A binder for this site on the Burkholderiales immunity protein CdiI had to meet several kinds of chemistry at once. The target presented a strand edge with backbone groups available for hydrogen bonding, nonpolar side chains beside it, and charged glutamates and arginines, which are costly to bury without a partner. All structures and binding effects described here came from computation, and experiments might show something different.

Target sequence: MKLTPEAAIEVCERAAKRGLLVSRIEGGIWRNPGFEARIDCIWDGAEPPLDAKAAHENNLIAIEFIRSEFPEHDTFIITMLPITGRA

Starting minibinder, 93 residues: HKYKPAEAESEISVEQDENGNYIVSYRLNLYFEDDGGYWFASFTMTAYAASREEAREDLEAILNFLELIGEIFDAEEVEEAIEEVKELIKEFQ

In silico complex, binder last:
């Protein structure tokens, strides 16, 4: 079985239909009990506002980032925003 | 079907800064352990609001996120967070 963060990916896959954008991902290494952030494992997404199609495309790129960084980076902090970009 | 984390931690925060703006933030940490390995995921939403109405809108966005999470994950902490955010929304009406 592939060692992938499937649950996090499913959140990203389904987020755009609920009006949610993945705005940033910070990857790292879990050092039980702490998270060691890696500056070379940071992804910044598109800036809202976006329509639903553009948000979905952005969130697919976020998924590709997670897949490409795993398994060397096994811990992810995912920042989400409404696609309307509040404020 | 839902994913069941081994452990979950949820934290909601509404603070005011020195200018009277609201800082609305939410963090969810999910910890997974299975035959294939160990996993951690953290989801965050942070927003700044210039009014109580905007802060309520931010809380509603967090609720929308939590409802998505509750559709995907089986975690008591998520259900508790949903109720906590609903109560906060009432405070900002």

Each mutant was made from the best design up to that point, called the parent sequence, and compared with it.

## Mutant 1: W39S

The first mutation, W39S in the binder's third strand, greatly helped predicted binding. Tryptophan had rested against target T4, P5 and F70, whereas serine formed a hydrogen bond with T4. A small polar group probably suited this spot better than a bulky ring. W39S was carried forward.

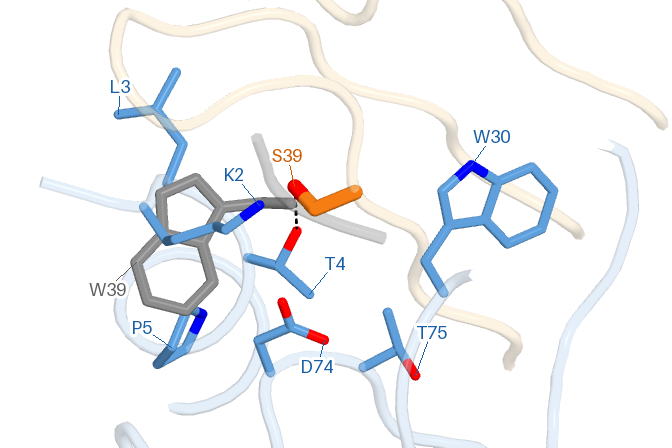
W39S near target T4 and P5, with the old side chain in gray, the new one in orange and target residues in blue. In every panel, a dashed line is a polar contact in that particular model; the description keeps to bonds found in a majority of the models.

## Mutant 2: I72T

Relative to the parent sequence, I72T in the first helix gave a poorer predicted binder. Isoleucine had touched target E10, V11 and R14. Threonine kept E10 and hydrogen-bonded to R14 but lost V11, suggesting that the polar bond did not repay the lost nonpolar contact. The mutation was dropped.

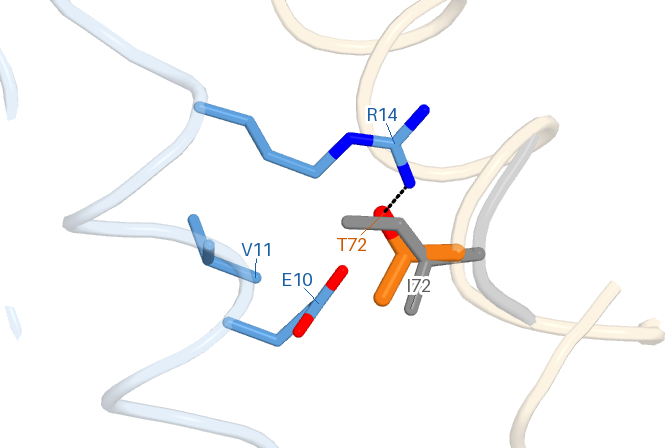
I72T beside target E10, V11 and R14.

## Mutant 3: F65V

With F65V in the first helix, expected affinity fell sharply. Valine still reached target L20 and M80, but binder T44 lost its backbone hydrogen bond to M80, and binder K2 and Y3 lost target E10. The smaller side chain may have shifted how the binder sat. F65 stayed.

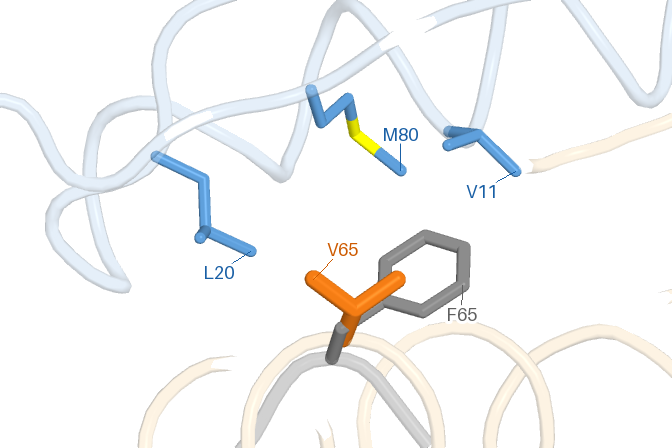
F65V with target V11, L20 and M80.

## Mutant 4: Y3S

The modeled complex suggested that Y3S, in the binder's N-terminal loop, loosened binding greatly. Tyrosine had lain across target L3, E6, A7 and E10, while serine made no lasting contact. Hydrogen bonds from binder D34 and G36 to the target also disappeared, so the ring may have steadied the whole region. Y3 was retained.

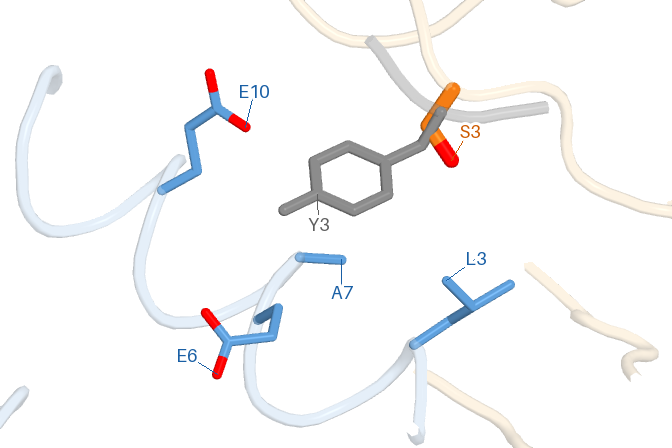
Y3S with target L3, E6, A7 and E10.

## Mutant 5: F40A

The third-strand mutant F40A was compared with the parent sequence, and its predicted binding was judged better. Phenylalanine had contacted target W30, F35 and T75. Alanine kept W30 and the backbone pairing with target F76, and its backbone gained a hydrogen bond to T75. Removing the ring perhaps let the strands settle together. F40A joined W39S in the parent sequence.

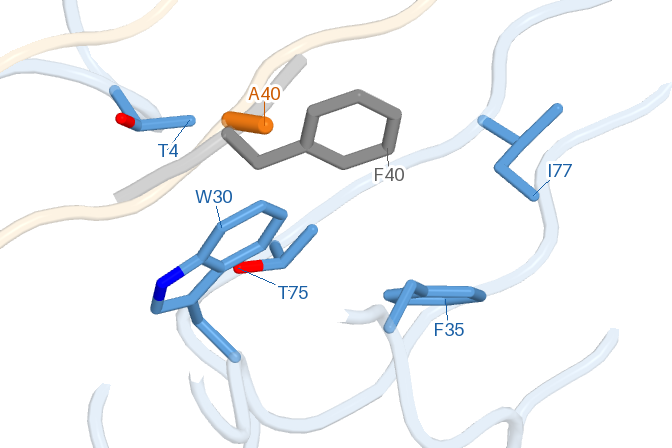
F40A near target W30, F35 and T75.

## Mutant 6: I72V

I72V was worth a look because it impaired computed binding. Like isoleucine at this helix position, valine touched target E10, V11 and R14, but binder K2 and Y3 lost contact with E10. Together with I72T, this suggested that the full length of isoleucine mattered. I72 remained.

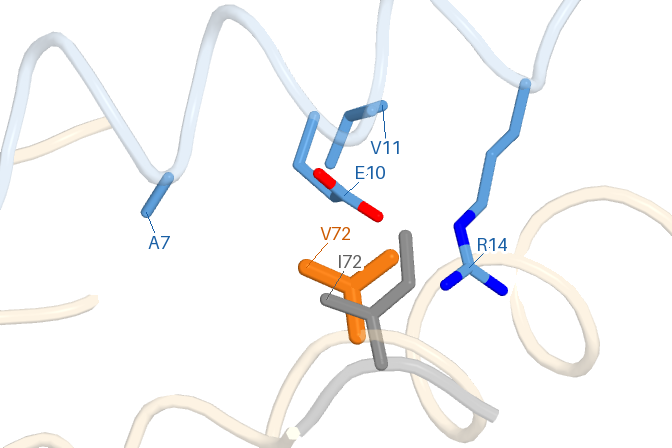
I72V with target A7, E10, V11 and R14.

## Mutant 7: F32Y

Next came F32Y in the second strand, which badly hurt predicted binding. Phenylalanine had nestled against target L3, T4 and A7, and tyrosine lost A7. The added hydroxyl may have been hard to accommodate, displacing the ring. The mutation was discarded.

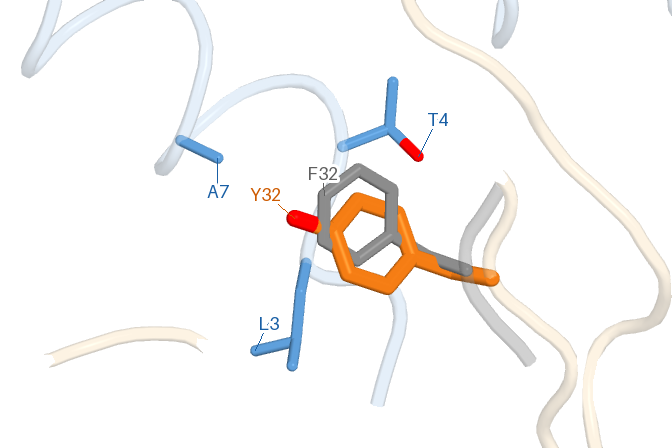
F32Y beside target L3, T4 and A7.

## Mutant 8: G37E

Compared with the parent sequence, the loop mutation G37E produced an equivalent binder in the model. Neither glycine nor glutamate held a stable contact with the target, so the new charge apparently found no partner. G37 was kept.

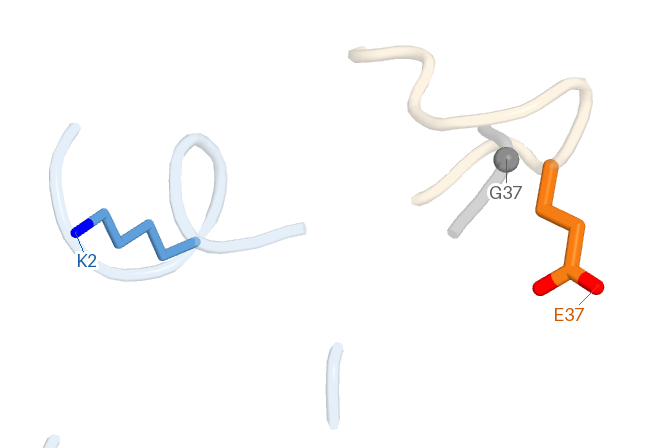
G37E with target K2.

## Mutant 9: N64I

With N64I in the first helix, affinity was expected to stay about the same. Asparagine had hydrogen-bonded to the backbone and side chain of target R18, whereas isoleucine leaned against that residue. Nonpolar contact may have offset the lost bonds. The parent sequence was unchanged.

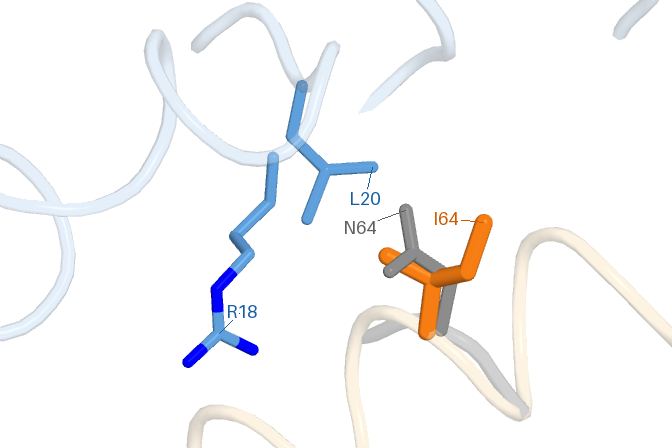
N64I near target R18 and L20.

## Mutant 10: T44Y

The modeled complex indicated that T44Y in the third strand left binding essentially unchanged. Tyrosine exchanged a hydrogen bond to target T79 for contact with target I77. Backbone pairing with target I78 and M80 persisted and probably mattered more than either side chain. T44Y was not adopted.

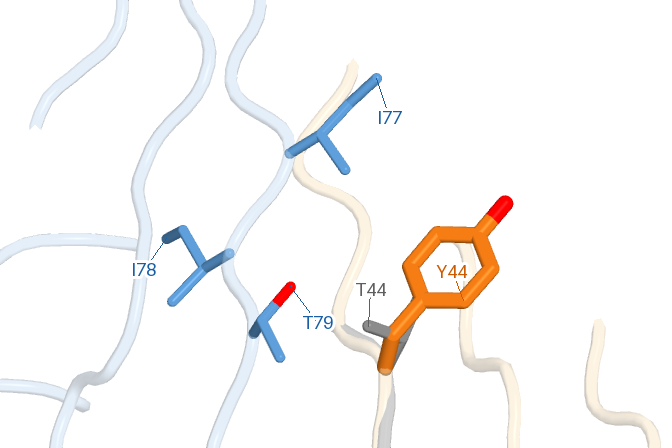
T44Y alongside target I77, I78 and T79.

## Mutant 11: Y48W

When the third-strand mutant Y48W was set against the parent sequence, its computed binding was judged equivalent. Both rings only grazed target R86, and the loss of a hydrogen bond between the backbone of binder E54 and that arginine carried no evident cost. Y48 stayed.

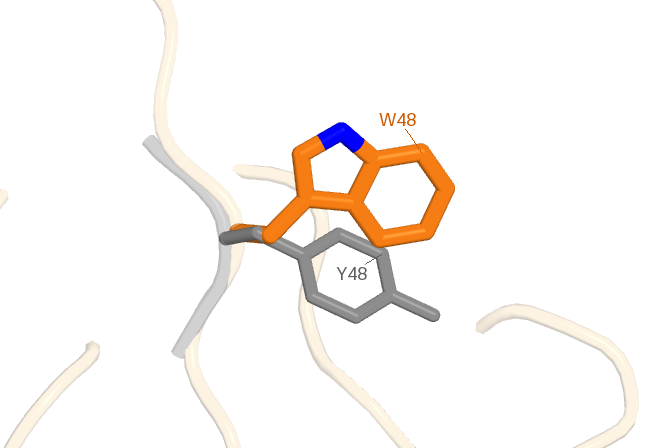
Y48W, with no target residue close enough to be drawn.

## Mutant 12: F43S

F43S in the third strand deserved attention because it severely impaired predicted binding. Phenylalanine had bridged V11 on the target's helix and I78 on its strand. The serine mutant could not be placed reliably on the target, so its contacts were unknown, but loss of a hydrophobic anchor was a plausible cause. F43 was retained.

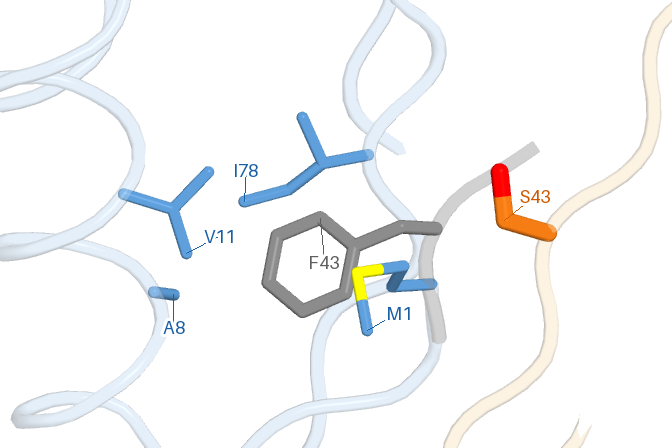
F43S with target M1, A8, V11 and I78.

## Mutant 13: G36Q

The loop mutation G36Q came next and made no appreciable difference to predicted binding. Glycine had only brushed target K2, and glutamine found no persistent contact, so little seemed to be at stake. The mutation was set aside.

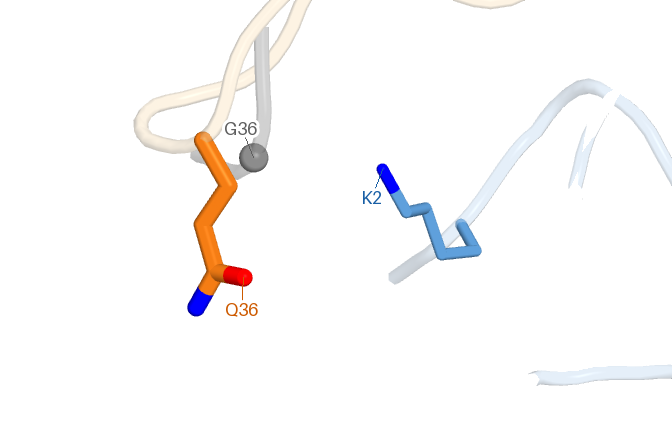
G36Q with target K2.

## Mutant 14: S42W

Relative to the parent sequence, S42W in the third strand yielded a comparable predicted binder. Tryptophan preserved serine's backbone bonds to target F76 and I78 and its contact with I77, and also reached target F35. The contacts did not explain why this brought no gain. S42W was not carried forward.

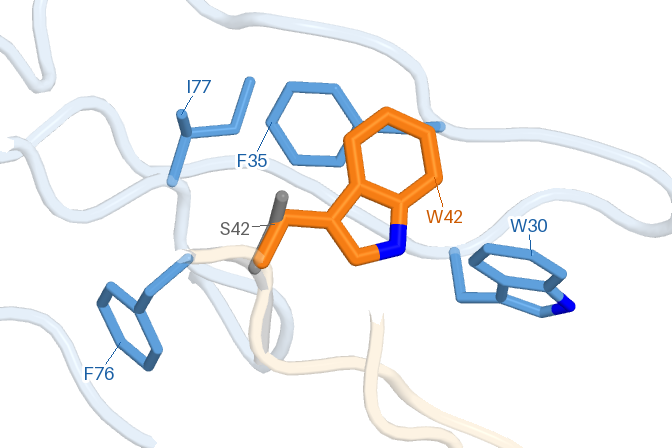
S42W near target W30, F35, F76 and I77.

## Mutant 15: S42I

With S42I at the same strand position, expected affinity increased. Isoleucine had the same target partners as serine: F76, I77 and I78. Elsewhere, binder F43 gained target M80, while binder Y3 and D34 gained target L3, as they also had with S42W. Since tryptophan had not helped, the benefit may have come from isoleucine's compact, beta-branched shape, which favors strands. S42I entered the parent sequence.

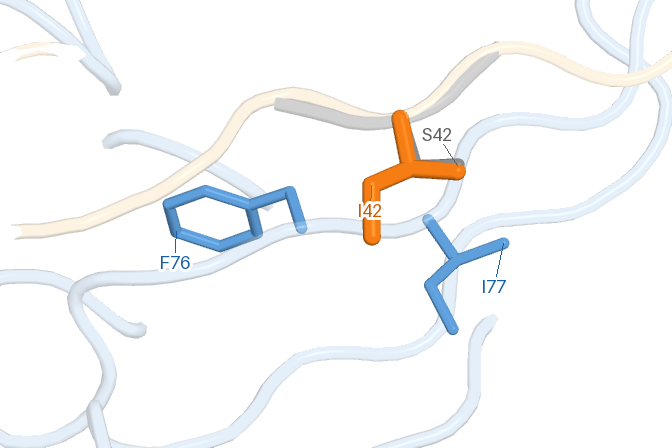
S42I beside target F76 and I77.

## Mutant 16: Y31V

The model suggested that Y31V in the second strand did not materially alter binding. Valine touched target W30 as tyrosine had, which apparently sufficed, even though binder Y38 lost W30 and binder D34 and G36 lost contacts with target K2. Y31 was kept.

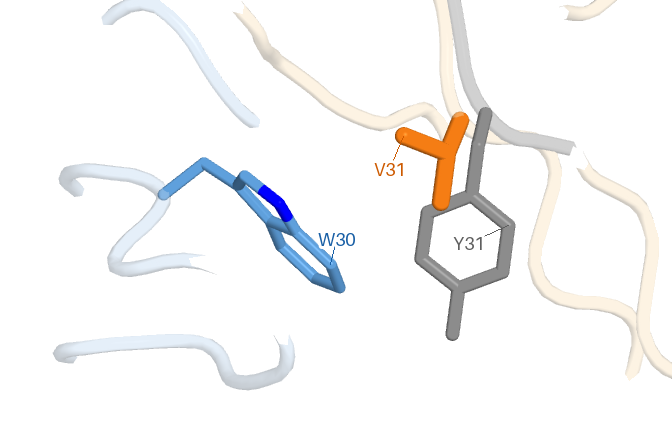
Y31V next to target W30.

## Mutant 17: F32L

The second-strand mutant F32L was weighed against the parent sequence, and its predicted binding was judged worse. Leucine held target L3 and T4 but lost A7, and binder Y3, S39 and F43 also shed contacts. Tyrosine had likewise lost A7, with a larger penalty, suggesting that phenylalanine's shape fitted this spot particularly well. F32 remained.

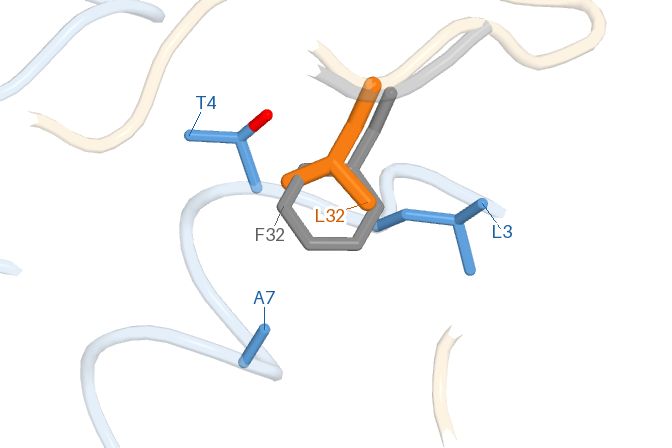
F32L with target L3, T4 and A7.

## The final design and what the target favored

The best design combined W39S, F40A and S42I, and its predicted binding was far better than that of the starting minibinder.

Final sequence: HKYKPAEAESEISVEQDENGNYIVSYRLNLYFEDDGGYSAAIFTMTAYAASREEAREDLEAILNFLELIGEIFDAEEVEEAIEEVKELIKEFQ

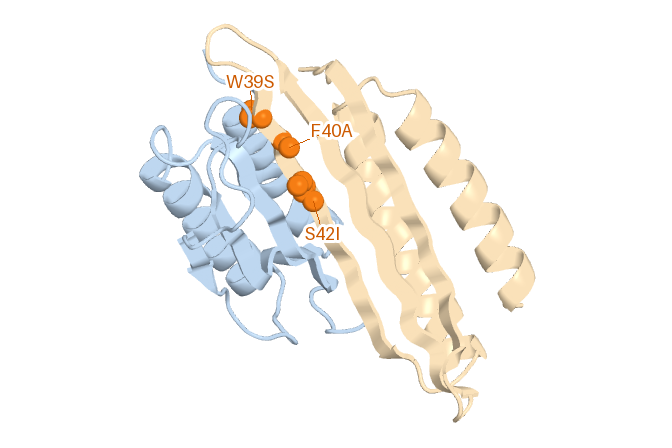
The whole final complex, with the target in pale blue, the binder in pale orange and the side chains changed by W39S, F40A and S42I as orange spheres.

The predictions favored a binder strand paired through the backbone of positions 40, 42 and 44 with target F76, I78 and M80. Along that strand they preferred a small hydrogen-bonding residue at 39, a small side chain at 40 and a branched hydrophobic one at 42.

Nonpolar side chains appeared to anchor the surrounding interface. The model favored aromatic rings at binder Y3 and F32 against the start of the target's N-terminal helix, at binder F43 between target V11 and I78, and at binder F65 over target L20 and M80. It also preferred isoleucine at binder position 72, against target V11. Salt bridges joined binder E54 and D58 to target R86 and binder E71 to target R18, although no mutant tested them directly.

Binder positions 31, 36, 37, 44, 48 and 64 tolerated the mutations tried without predicted gain. The predictions argued against bulky rings at 39 and 40, against shrinking the side chains at 3, 43, 65 and 72, and against either adding a hydroxyl to F32 or trading its ring for leucine.